Scientist: The target is a bacterial diguanylate cyclase, or possibly one domain of it, and the binder is a 92-residue minibinder.

Target sequence: MSKHQELLQELLYFSQSARTVDALMEQIVERLHATMTRYNWVGFYLIDKSTRDVLLLGPHVGSFEPLERVPLDQGLCGAAASLETTVLVNNVAEDPRYLAGSEMVKSEIVVPVLVKRLVYGEIDINSYFANTFTGEDQELIEGCARLVGAYLENTPDHKPGK

Starting binder: MDIADRFKARVLSRLSEVPGVDREAVEEAAEEVAEEIRERGRVSRATKRKLRRAIVEPVVDAGPDDETLRKLDRLLRFVKGAFRSVDEELAR

Computed backbone of the complex, before any changes:
């Protein structure tokens, strides 16, 4: 199995015993960042359930200070939430949807987390290198998003922080 | 040493751990942080980002191997902690 397939299998096994969705998300971001040296920042953004017009920063790992709130009509995160599908940009300098402000990021992938066909949030991964995210990377990260979605669908009355 | 000088010294002391760091570029960006501390009693997000970019860009441009990228990640996490310490100290 590839490194990507092995990591996804590891996270699948972890998801079966994770006590909260937050614990699952924390393991996902840590393991993705630690395993893939070019996944330089990895984080979840979660839809604010009360307004549904903003993404709030969730579990994350990496070396810079991310935005705490991202409006749903802005950036690659907004695009992924609105389109309800993966947004992959292999060179952010060439994509007009990318919000200027971080000059160290060269590529980004954003994958929505769907729960019963609604956007719950998304995984956002940033890289200092152009062209970091291949088909294997996309499959891995989409797999991680599905683990979170499945966890939430199978865990009634799940609450943040537990 | 004052808060500004301590921050610079902490960051510069760790640069040799990462191949490809441009010490002069990092020293210049760290001095900009120190000046902001002295003049304004805080460090803006833009100034923090400029220091991180000064560290990252030369290393990335040199075509680093995985071990160098792990060292870079450790340095950047250290710098994040150094900024947090400064922010906490200035808030007192």
């Amino acid at each position: 199995m590839s490194k990507h397939q092995e990591l996804l299998q590891e996270l699948l096994y972890f998801s079966q015993s994770a006590r909260t969705v937050d614990a699952l998300m924390e393991q996902i971001v840590e393991r993705l960042h630690a395993t893939m040296t070019r996944y330089n920042w990895v984080g979840f953004y979660l839809i604010d359930k009360s307004t549904r017009d903003v993404l709030l920063l969730g579990p994350h790992v990496g070396s810079f200070e991310p935005l705490e709130r991202v409006p749903l009509d802005q950036g690659l995160c907004g695009a992924a939430a609105s389109l309800e599908t993966t947004v992959l940009v292999n060179n952010v300098a060439e994509d007009p949807r990318y919000l200027a402000g971080s000059e160290m990021v060269k590529s980004e992938i954003v994958v929505p987390v769907l729960v019963k066909r609604l956007v719950y949030g998304e995984i956002d991964i940033n890289s200092y290198f152009a062209n970091t995210f291949t088909g294997e990377d996309q499959e891995l990260i989409e797999g991680c998003a599905r683990l979170v979605g499945a966890y939430l669908e199978n865990t009634p009355d799940h609450k943040p922080g537990k | 040493m004052d808060i500004a000088d301590r921050f610079k010294a902490r960051v510069l002391s760790r640069l040799s751990e990462v191949p490809g760091v441009d010490r002069e570029a990092v020293e210049e960006a760290a001095e900009e942080v120190a000046e902001e501390i002295r003049e304004r009693g805080r460090v803006s997000r833009a100034t923090k980002r400029k220091l991180r970019r000064a560290i990252v860009e030369p290393v990335v441009d040199a075509g680093p191997d995985d071990e160098t990228l792990r060292k870079l990640d450790r340095l950047l996490r250290f710098v994040k902690g150094a900024f947090r310490s400064v922010d906490e100290e200035l808030a007192r």

Where do they meet?

Colleague: Mainly along target loops, which offer acidic Glu65 and Glu103, hydrophobic Phe64, Met104, Tyr128 and Phe129, and polar Thr37, with His33 on a helix. The binder presents its third and fourth helices. Every structure here, and every gain, loss or tie, is a computational estimate rather than a measurement. Each design is compared with the best so far, the reference.

Scientist: Take Arg49→Leu/Asp66→Lys/Arg70→Ala/Arg77→Phe. The binder's Arg49 hydrogen-bonds to the target's Gly101 backbone and Arg77 to its His33, while Asp66 and Arg70 meet its Thr37. How would this fare?

Colleague: Likely far worse than the reference. No reliable binding arrangement emerges. Replacing so many polar partners may be responsible, but no single edit can be blamed.

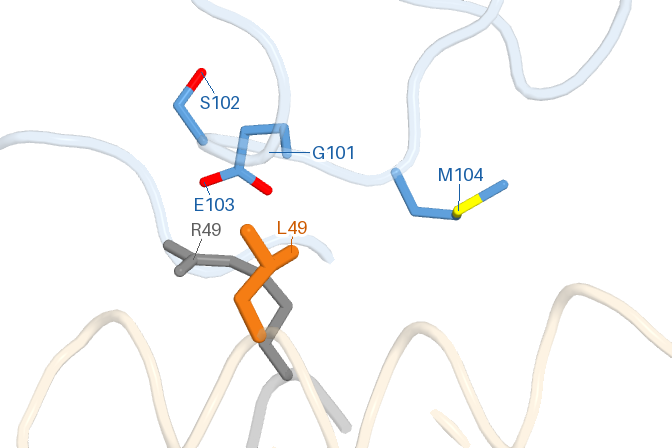
Arg49→Leu near target Gly101 and Glu103, with the old side chain gray, the new one orange and target residues blue. Only one of the repeated predictions is pictured each time, with dashes for its possible hydrogen bonds; the description keeps to bonds found in a majority of the models.

Scientist: Good or bad for binding: Arg53→Leu/Val60→Leu/Asp73→Glu? Arg53 forms a salt bridge with the target's Glu103, Val60 rests on its Tyr128 and Phe129, and Asp73 hydrogen-bonds to its His33.

Colleague: Predicted to be very bad. Again the binder cannot be placed with confidence. Leucine cannot form that salt bridge, and the other, longer side chains may fit poorly.

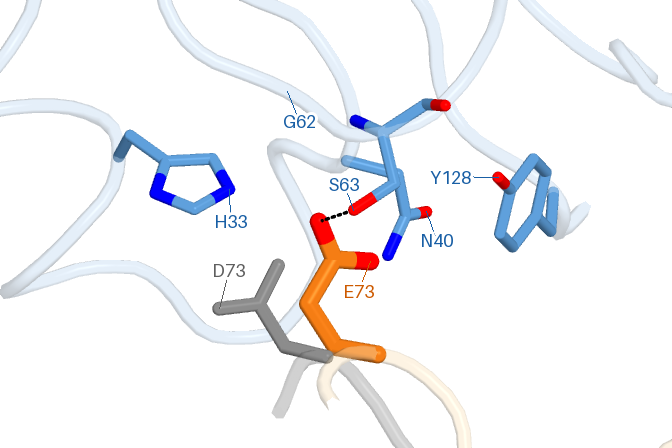
Asp73→Glu near target His33 and Ser63.

Scientist: Does Lys48→Tyr/Leu76→Val/Lys80→His give the target a stronger partner? Lys48 pairs with the target's Glu65, Leu76 lies against its Ser63, and Lys80 grazes its Gly62 and Phe64.

Colleague: No, a much weaker one is predicted. Val76 still reaches Ser63, but Tyr48 and His80 make no lasting contact, and the binder's Arg45 loses its hydrogen bond to Glu65's backbone. A looser hold on Glu65 is a plausible cause.

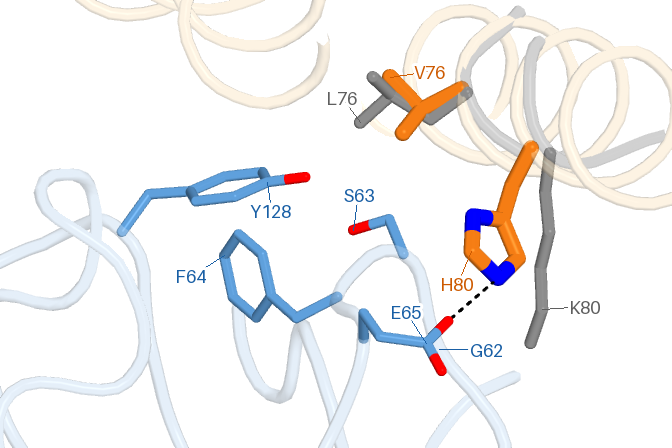
Leu76→Val/Lys80→His near target Ser63, Phe64 and Glu65.

Scientist: How would Arg53→Glu/Val56→Tyr/Leu76→Phe/Arg77→Asn compare? Arg53 pairs with the target's Glu103, Val56 sits against its Met104 and Tyr128, Leu76 meets its Ser63, and Arg77 bonds to its His33.

Colleague: Likely far worse. Tyr56 keeps the same neighbors and Phe76 adds Tyr128, but Glu53 only brushes Glu103 and Asn77 leaves His33. The extra aromatic surface apparently cannot offset the lost polar pairings.

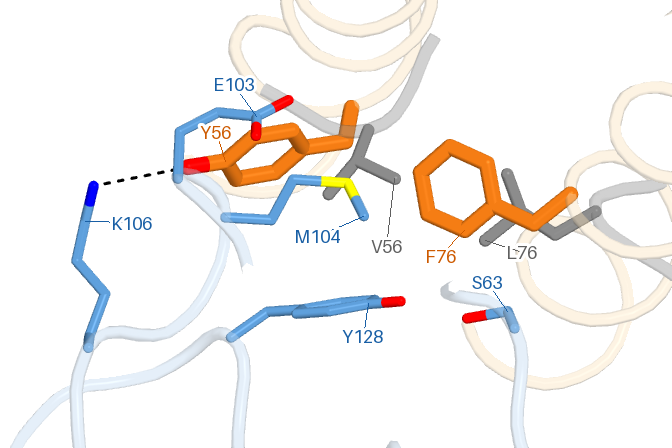
Val56→Tyr/Leu76→Phe near target Ser63, Met104 and Tyr128.

Scientist: Is Arg45→Lys/Lys48→Glu/Leu76→Phe good or bad? Arg45 and Lys48 form salt bridges with the target's Glu65, Arg45 also bonds to its backbone, and Leu76 touches target Ser63.

Colleague: Very bad, by prediction. Lys45 keeps the salt bridge without the backbone bond, and Phe76 stays on Ser63. Glu48 puts a negative charge beside Glu65, probably turning attraction into repulsion.

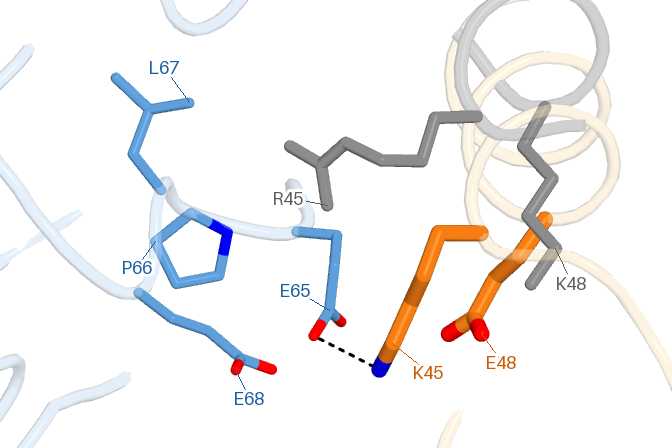
Arg45→Lys/Lys48→Glu near target Glu65.

Scientist: Would Arg52→Met/Arg53→Ala/Val56→Ala/Ala82→Leu make a stronger partner? Arg52 leans on the target's Phe64, Arg53 pairs with its Glu103, and Val56 covers its Met104 and Tyr128. Ala82 has no regular partner.

Colleague: No, a weaker one is expected. Met52 and Ala53 only skim the target, Ala56 keeps Met104 but loses Tyr128, and Leu82 stays uninvolved. The smaller side chains probably leave the interface underfilled, and the Glu103 pairing is gone.

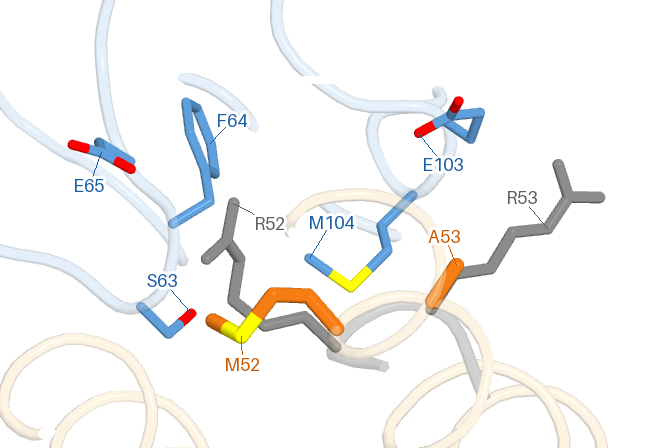
Arg52→Met/Arg53→Ala near target Phe64, Glu103 and Met104.

Scientist: How would the binder fare with Asp66→Gln/Leu69→Asn/Asp73→Thr? Asp66 hydrogen-bonds to the target's Thr37, Leu69 nestles against its Thr37 and Phe129, and Asp73 bonds to its His33.

Colleague: Likely far worse, with no trustworthy placement. Polar asparagine should suit Phe129 less than leucine does, though the other edits could matter as much.

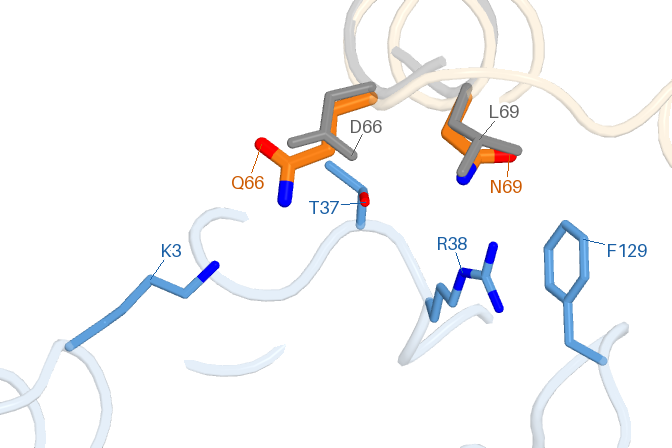
Leu69→Asn/Asp66→Gln near target Thr37 and Phe129, overlaid on the reference's pose.

Scientist: Good or bad: Leu12→Ala/Glu57→Lys/Lys80→Ile? Leu12 and Glu57 make no consistent contact, and Lys80 grazes the target's Gly62 and Phe64.

Colleague: Predicted to be good, so this becomes the reference. Ile80 settles against the target's Ser63, Phe64 and Glu65, while Ala12 and Lys57 stay clear. A branched hydrophobic side chain plausibly covers that loop better, although its effect is not isolated.

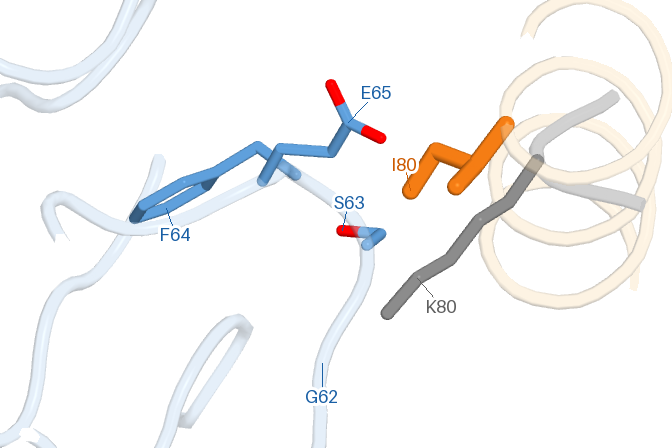
Lys80→Ile near target Ser63, Phe64 and Glu65.

Scientist: Does Glu28→Arg/Lys71→Leu/Arg84→Lys strengthen the partnership? Of these, only Arg84 reaches the target, lightly, at Glu65.

Colleague: No, the prediction is about equivalent, and the reference stays. None of the new residues engages the target, though the binder's Arg52 regains contact with target Phe64. These positions seem peripheral.

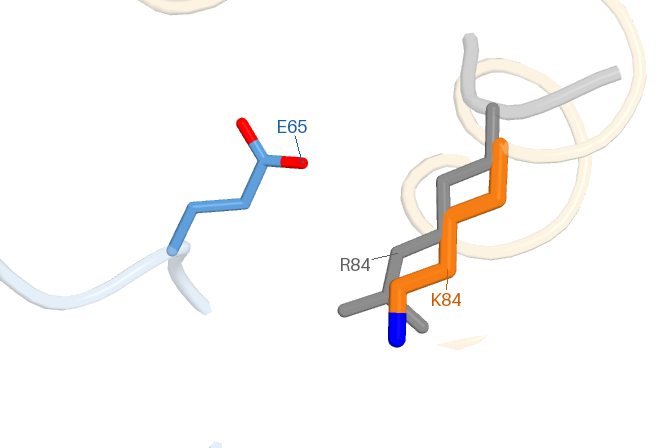
Arg84→Lys near target Glu65.

Scientist: How would Arg42→Gly/Arg52→Leu/Arg53→Val/Arg84→Lys compare? In this reference Arg52 pairs with the target's Glu103, Arg53 rests on its Met104, and Arg84 brushes its Glu65. Arg42 has no regular partner.

Colleague: Likely worse. Leu52 and Val53 lie against Met104, with Val53 also touching Glu103, while Gly42 and Lys84 stay clear. Hydrophobic contact probably cannot replace the positive charge facing Glu103.

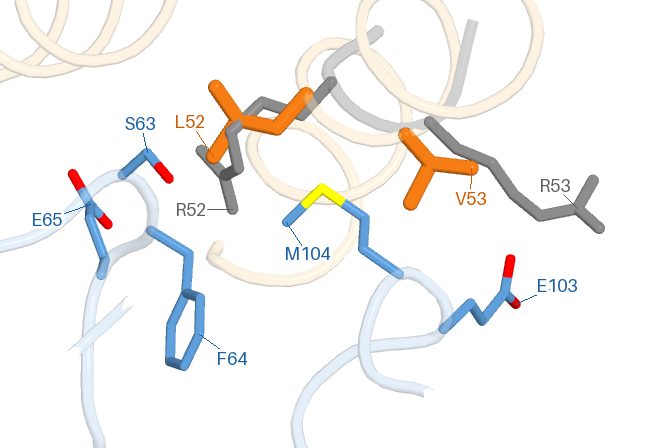
Arg52→Leu/Arg53→Val near target Glu103 and Met104.

Scientist: Is Met1→His/Arg10→Lys/Ser16→Asp/Arg49→Glu good or bad? Only Arg49 touches the target, now at Glu103.

Colleague: Good, by prediction, and it becomes the reference. Glu49 rests against the target's Ser102 and hydrogen-bonds to it, and the binder's Arg45 gains a bond to target Gly101's backbone. A carboxylate can accept a serine's hydrogen bond, which may explain the gain, though the edits away from the interface could contribute.

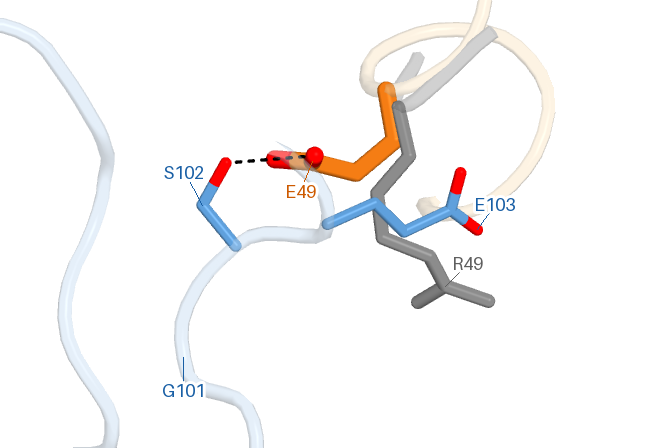
Arg49→Glu near target Gly101, Ser102 and Glu103.

Scientist: Would Glu49→Arg/Pro64→Arg/Leu76→Tyr give a stronger partner? Glu49 bonds to the target's Ser102, Pro64 lies on its Phe129, and Leu76 on its Ser63.

Colleague: No, a much weaker one is predicted. Arg49 pairs with the target's Glu65 and Tyr76 bonds to that residue's backbone, but the binder shifts. Its Arg45 loses the backbone bonds to Glu65 and Gly101, its Val60 leaves Phe129, and Arg64 only skims that ring. The new contacts seem to displace more useful ones.

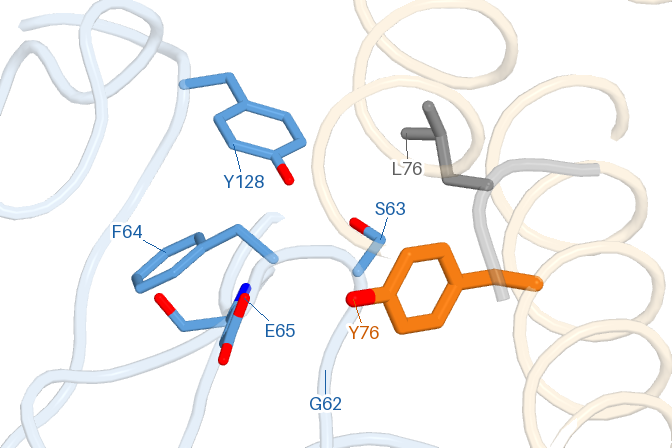
Leu76→Tyr near target Ser63, Phe64 and Glu65.

Scientist: How would Glu49→Arg/Arg53→Lys/Leu76→Tyr/Arg77→Lys fare? Glu49 and Leu76 start as before, Arg53 meets the target's Glu103 and Met104, and Arg77 now lies against its Gly62.

Colleague: Likely worse. Lys53 keeps the Glu103 salt bridge, while Lys77 makes only glancing contact. Arg49 and Tyr76 again engage Glu65, the binder shifts, and its Arg45 loses the same backbone bonds. That repetition suggests one or both shared edits cause the shift.

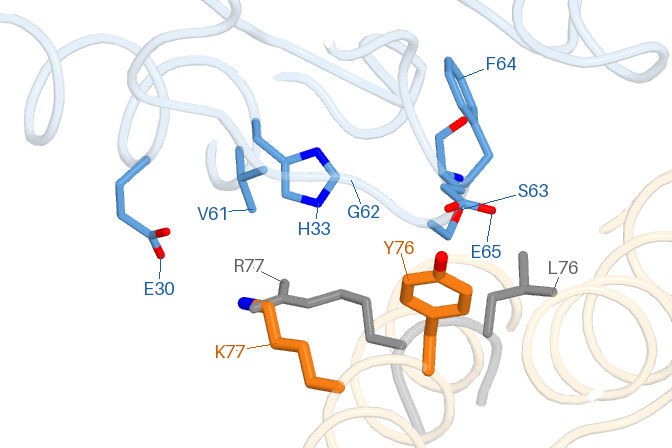
Leu76→Tyr/Arg77→Lys near target Gly62, Ser63 and Glu65.

Scientist: Good or bad: Arg45→Lys/Glu49→Arg/Arg70→Tyr/Leu76→Met? Arg45 bonds to the target's backbone at Glu65 and Gly101, Glu49 to its Ser102, Arg70 touches its Thr37, and Leu76 its Ser63.

Colleague: Predicted to be very bad. Lys45 and Tyr70 lose hold of the target, Arg49 moves to Glu103, and Met76 stays on Ser63. Lysine probably cannot span the two loops as arginine's broad guanidinium group does.

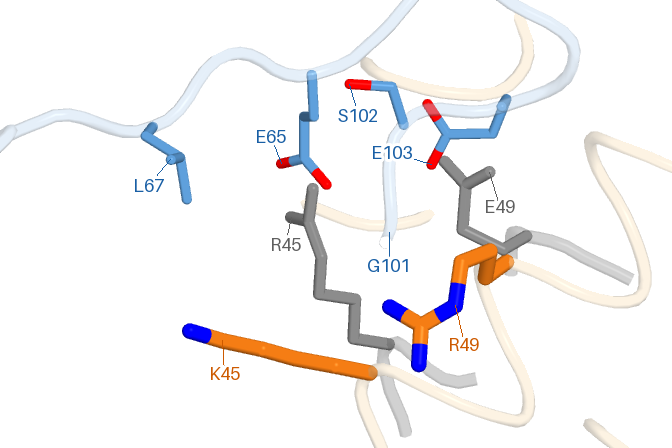
Glu49→Arg/Arg45→Lys near target Glu65, Gly101 and Ser102.

Scientist: Does Lys57→Glu/Val60→Leu/Leu69→Phe make a stronger partner? Lys57 has no regular partner, Val60 sits on the target's Tyr128 and Phe129, and Leu69 on its Thr37 and Phe129.

Colleague: No, a much weaker one is expected. Leu60 and Phe69 keep those neighbors, Phe69 adds target Asn40, and Glu57 stays clear. But the binder's Val56, Pro64 and Asp66 lose close contact with Tyr128, Phe129 and Thr37, respectively. The added bulk may prop the surfaces apart.

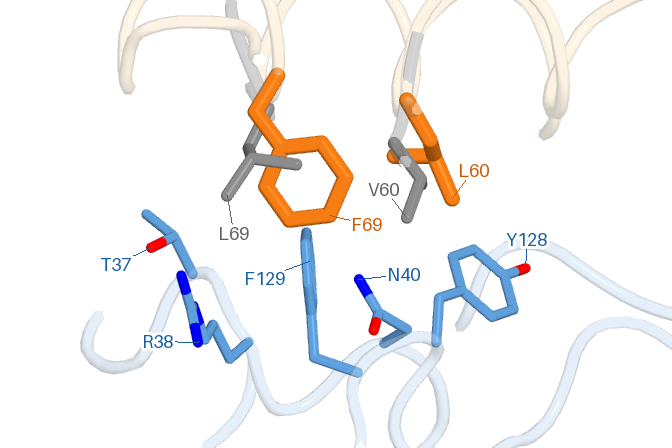
Leu69→Phe/Val60→Leu near target Thr37, Tyr128 and Phe129.

Scientist: How would Arg45→Gly/Val56→Ile/Leu69→Phe/Arg77→Glu compare? Arg45 bonds to the target's backbone, Val56 meets its Met104 and Tyr128, Leu69 its Thr37 and Phe129, and Arg77 its Gly62.

Colleague: Likely far worse, and no dependable arrangement emerges. Glycine has no side chain to make those bonds, and the larger hydrophobic residues may crowd the site, but the causes cannot be separated.

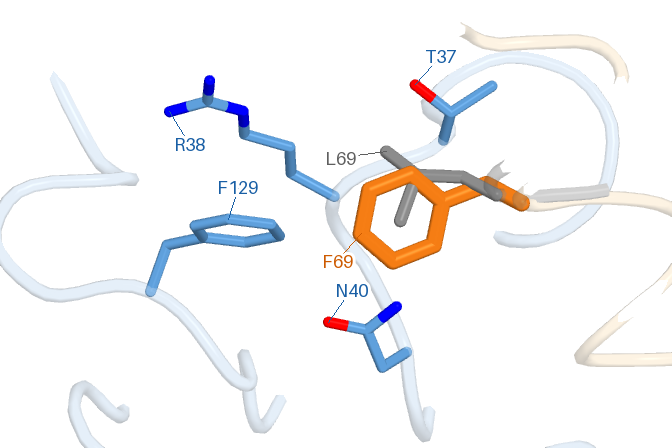
Leu69→Phe near target Thr37 and Phe129.

Scientist: Is Lys57→Met/Asp66→Asn/Ile80→Pro good or bad? Lys57 is unpartnered, Asp66 bonds to the target's Thr37, and Ile80 covers its Ser63, Phe64 and Glu65.

Colleague: Very bad, by prediction. Met57 reaches the target's Met104 and Asn66 keeps the hydrogen bond, but Pro80 loses contact with the loop. Proline also lacks the backbone hydrogen a helix needs, so it may distort the fourth helix.

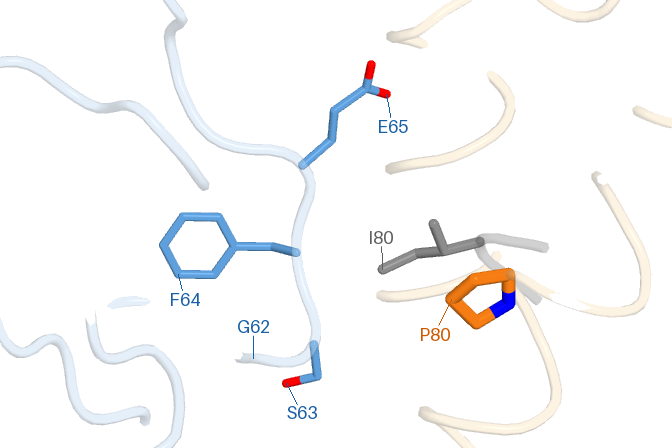
Ile80→Pro near target Ser63, Phe64 and Glu65.

Scientist: Would Arg52→His/Arg53→Lys/Asp66→Thr give a stronger partner? Arg52 now pairs with the target's Glu65, Arg53 meets its Glu103 and Met104, and Asp66 bonds to its Thr37.

Colleague: Yes, a stronger one is predicted, making this the reference. His52 fits against the target's Phe64 and Tyr128 and hydrogen-bonds to its Ser102 and Tyr128. Lys53 keeps the salt bridge, and Thr66 touches Thr37 without the hydrogen bond. The binder's Lys48 also pairs with Glu65, and its Leu76 reaches Tyr128. A polar ring plausibly suits this mix of aromatic and hydroxyl groups, though the edits share the credit.

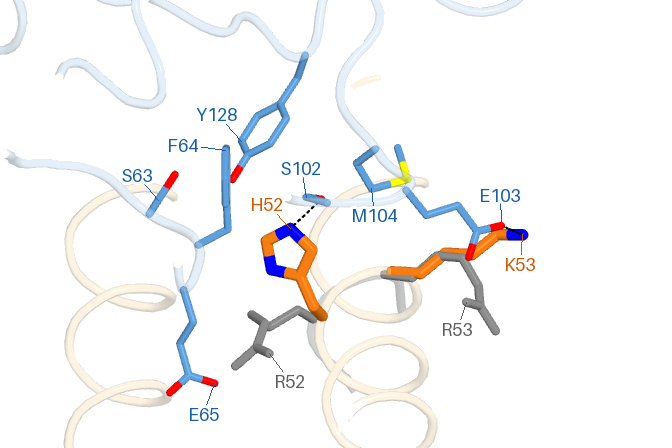
Arg52→His/Arg53→Lys near target Phe64, Ser102, Glu103 and Tyr128.

Scientist: Which design is best overall?

Colleague: That last one, predicted to be far better than the start, with a confidently modelled interface. It carries Met1→His/Arg10→Lys/Leu12→Ala/Ser16→Asp/Arg49→Glu/Arg52→His/Arg53→Lys/Glu57→Lys/Asp66→Thr/Lys80→Ile.

Final binder: HDIADRFKAKVASRLDEVPGVDREAVEEAAEEVAEEIRERGRVSRATKEKLHKAIVKPVVDAGPDTETLRKLDRLLRFVIGAFRSVDEELAR

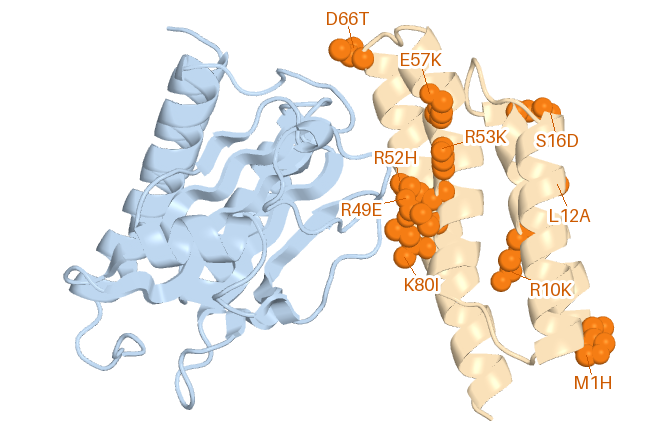
The final complex, with the target pale blue, the binder pale orange and side chains that differ from the start as orange spheres.

Scientist: So what does this target want from a binder?

Colleague: The predictions favor positive charge facing its glutamates: binder Arg45 bonding to the backbone at Glu65 and Gly101, Lys48 pairing with Glu65, and lysine or arginine at 53 with Glu103. They favor histidine at 52 and glutamate at 49, although Glu49 ends up near the like charge of Glu103, so its role is uncertain.

They also favor modestly sized hydrophobic side chains: binder Val56, Val60, Pro64 and Leu69 along the target's Met104, Tyr128 and Phe129, with Leu76 and Ile80 on its Ser63 loop. The binder's Thr66 and Arg70 meet target Thr37, Asp73 bonds to His33, and Arg77 lies against Gly62.

Since the edits come in groups, the cautions are inferences: avoid replacing Arg45, acidic residues at 48 or 53, purely hydrophobic ones at 52 and 53, extra bulk at 56, 60, 69 or 76, and proline at 80.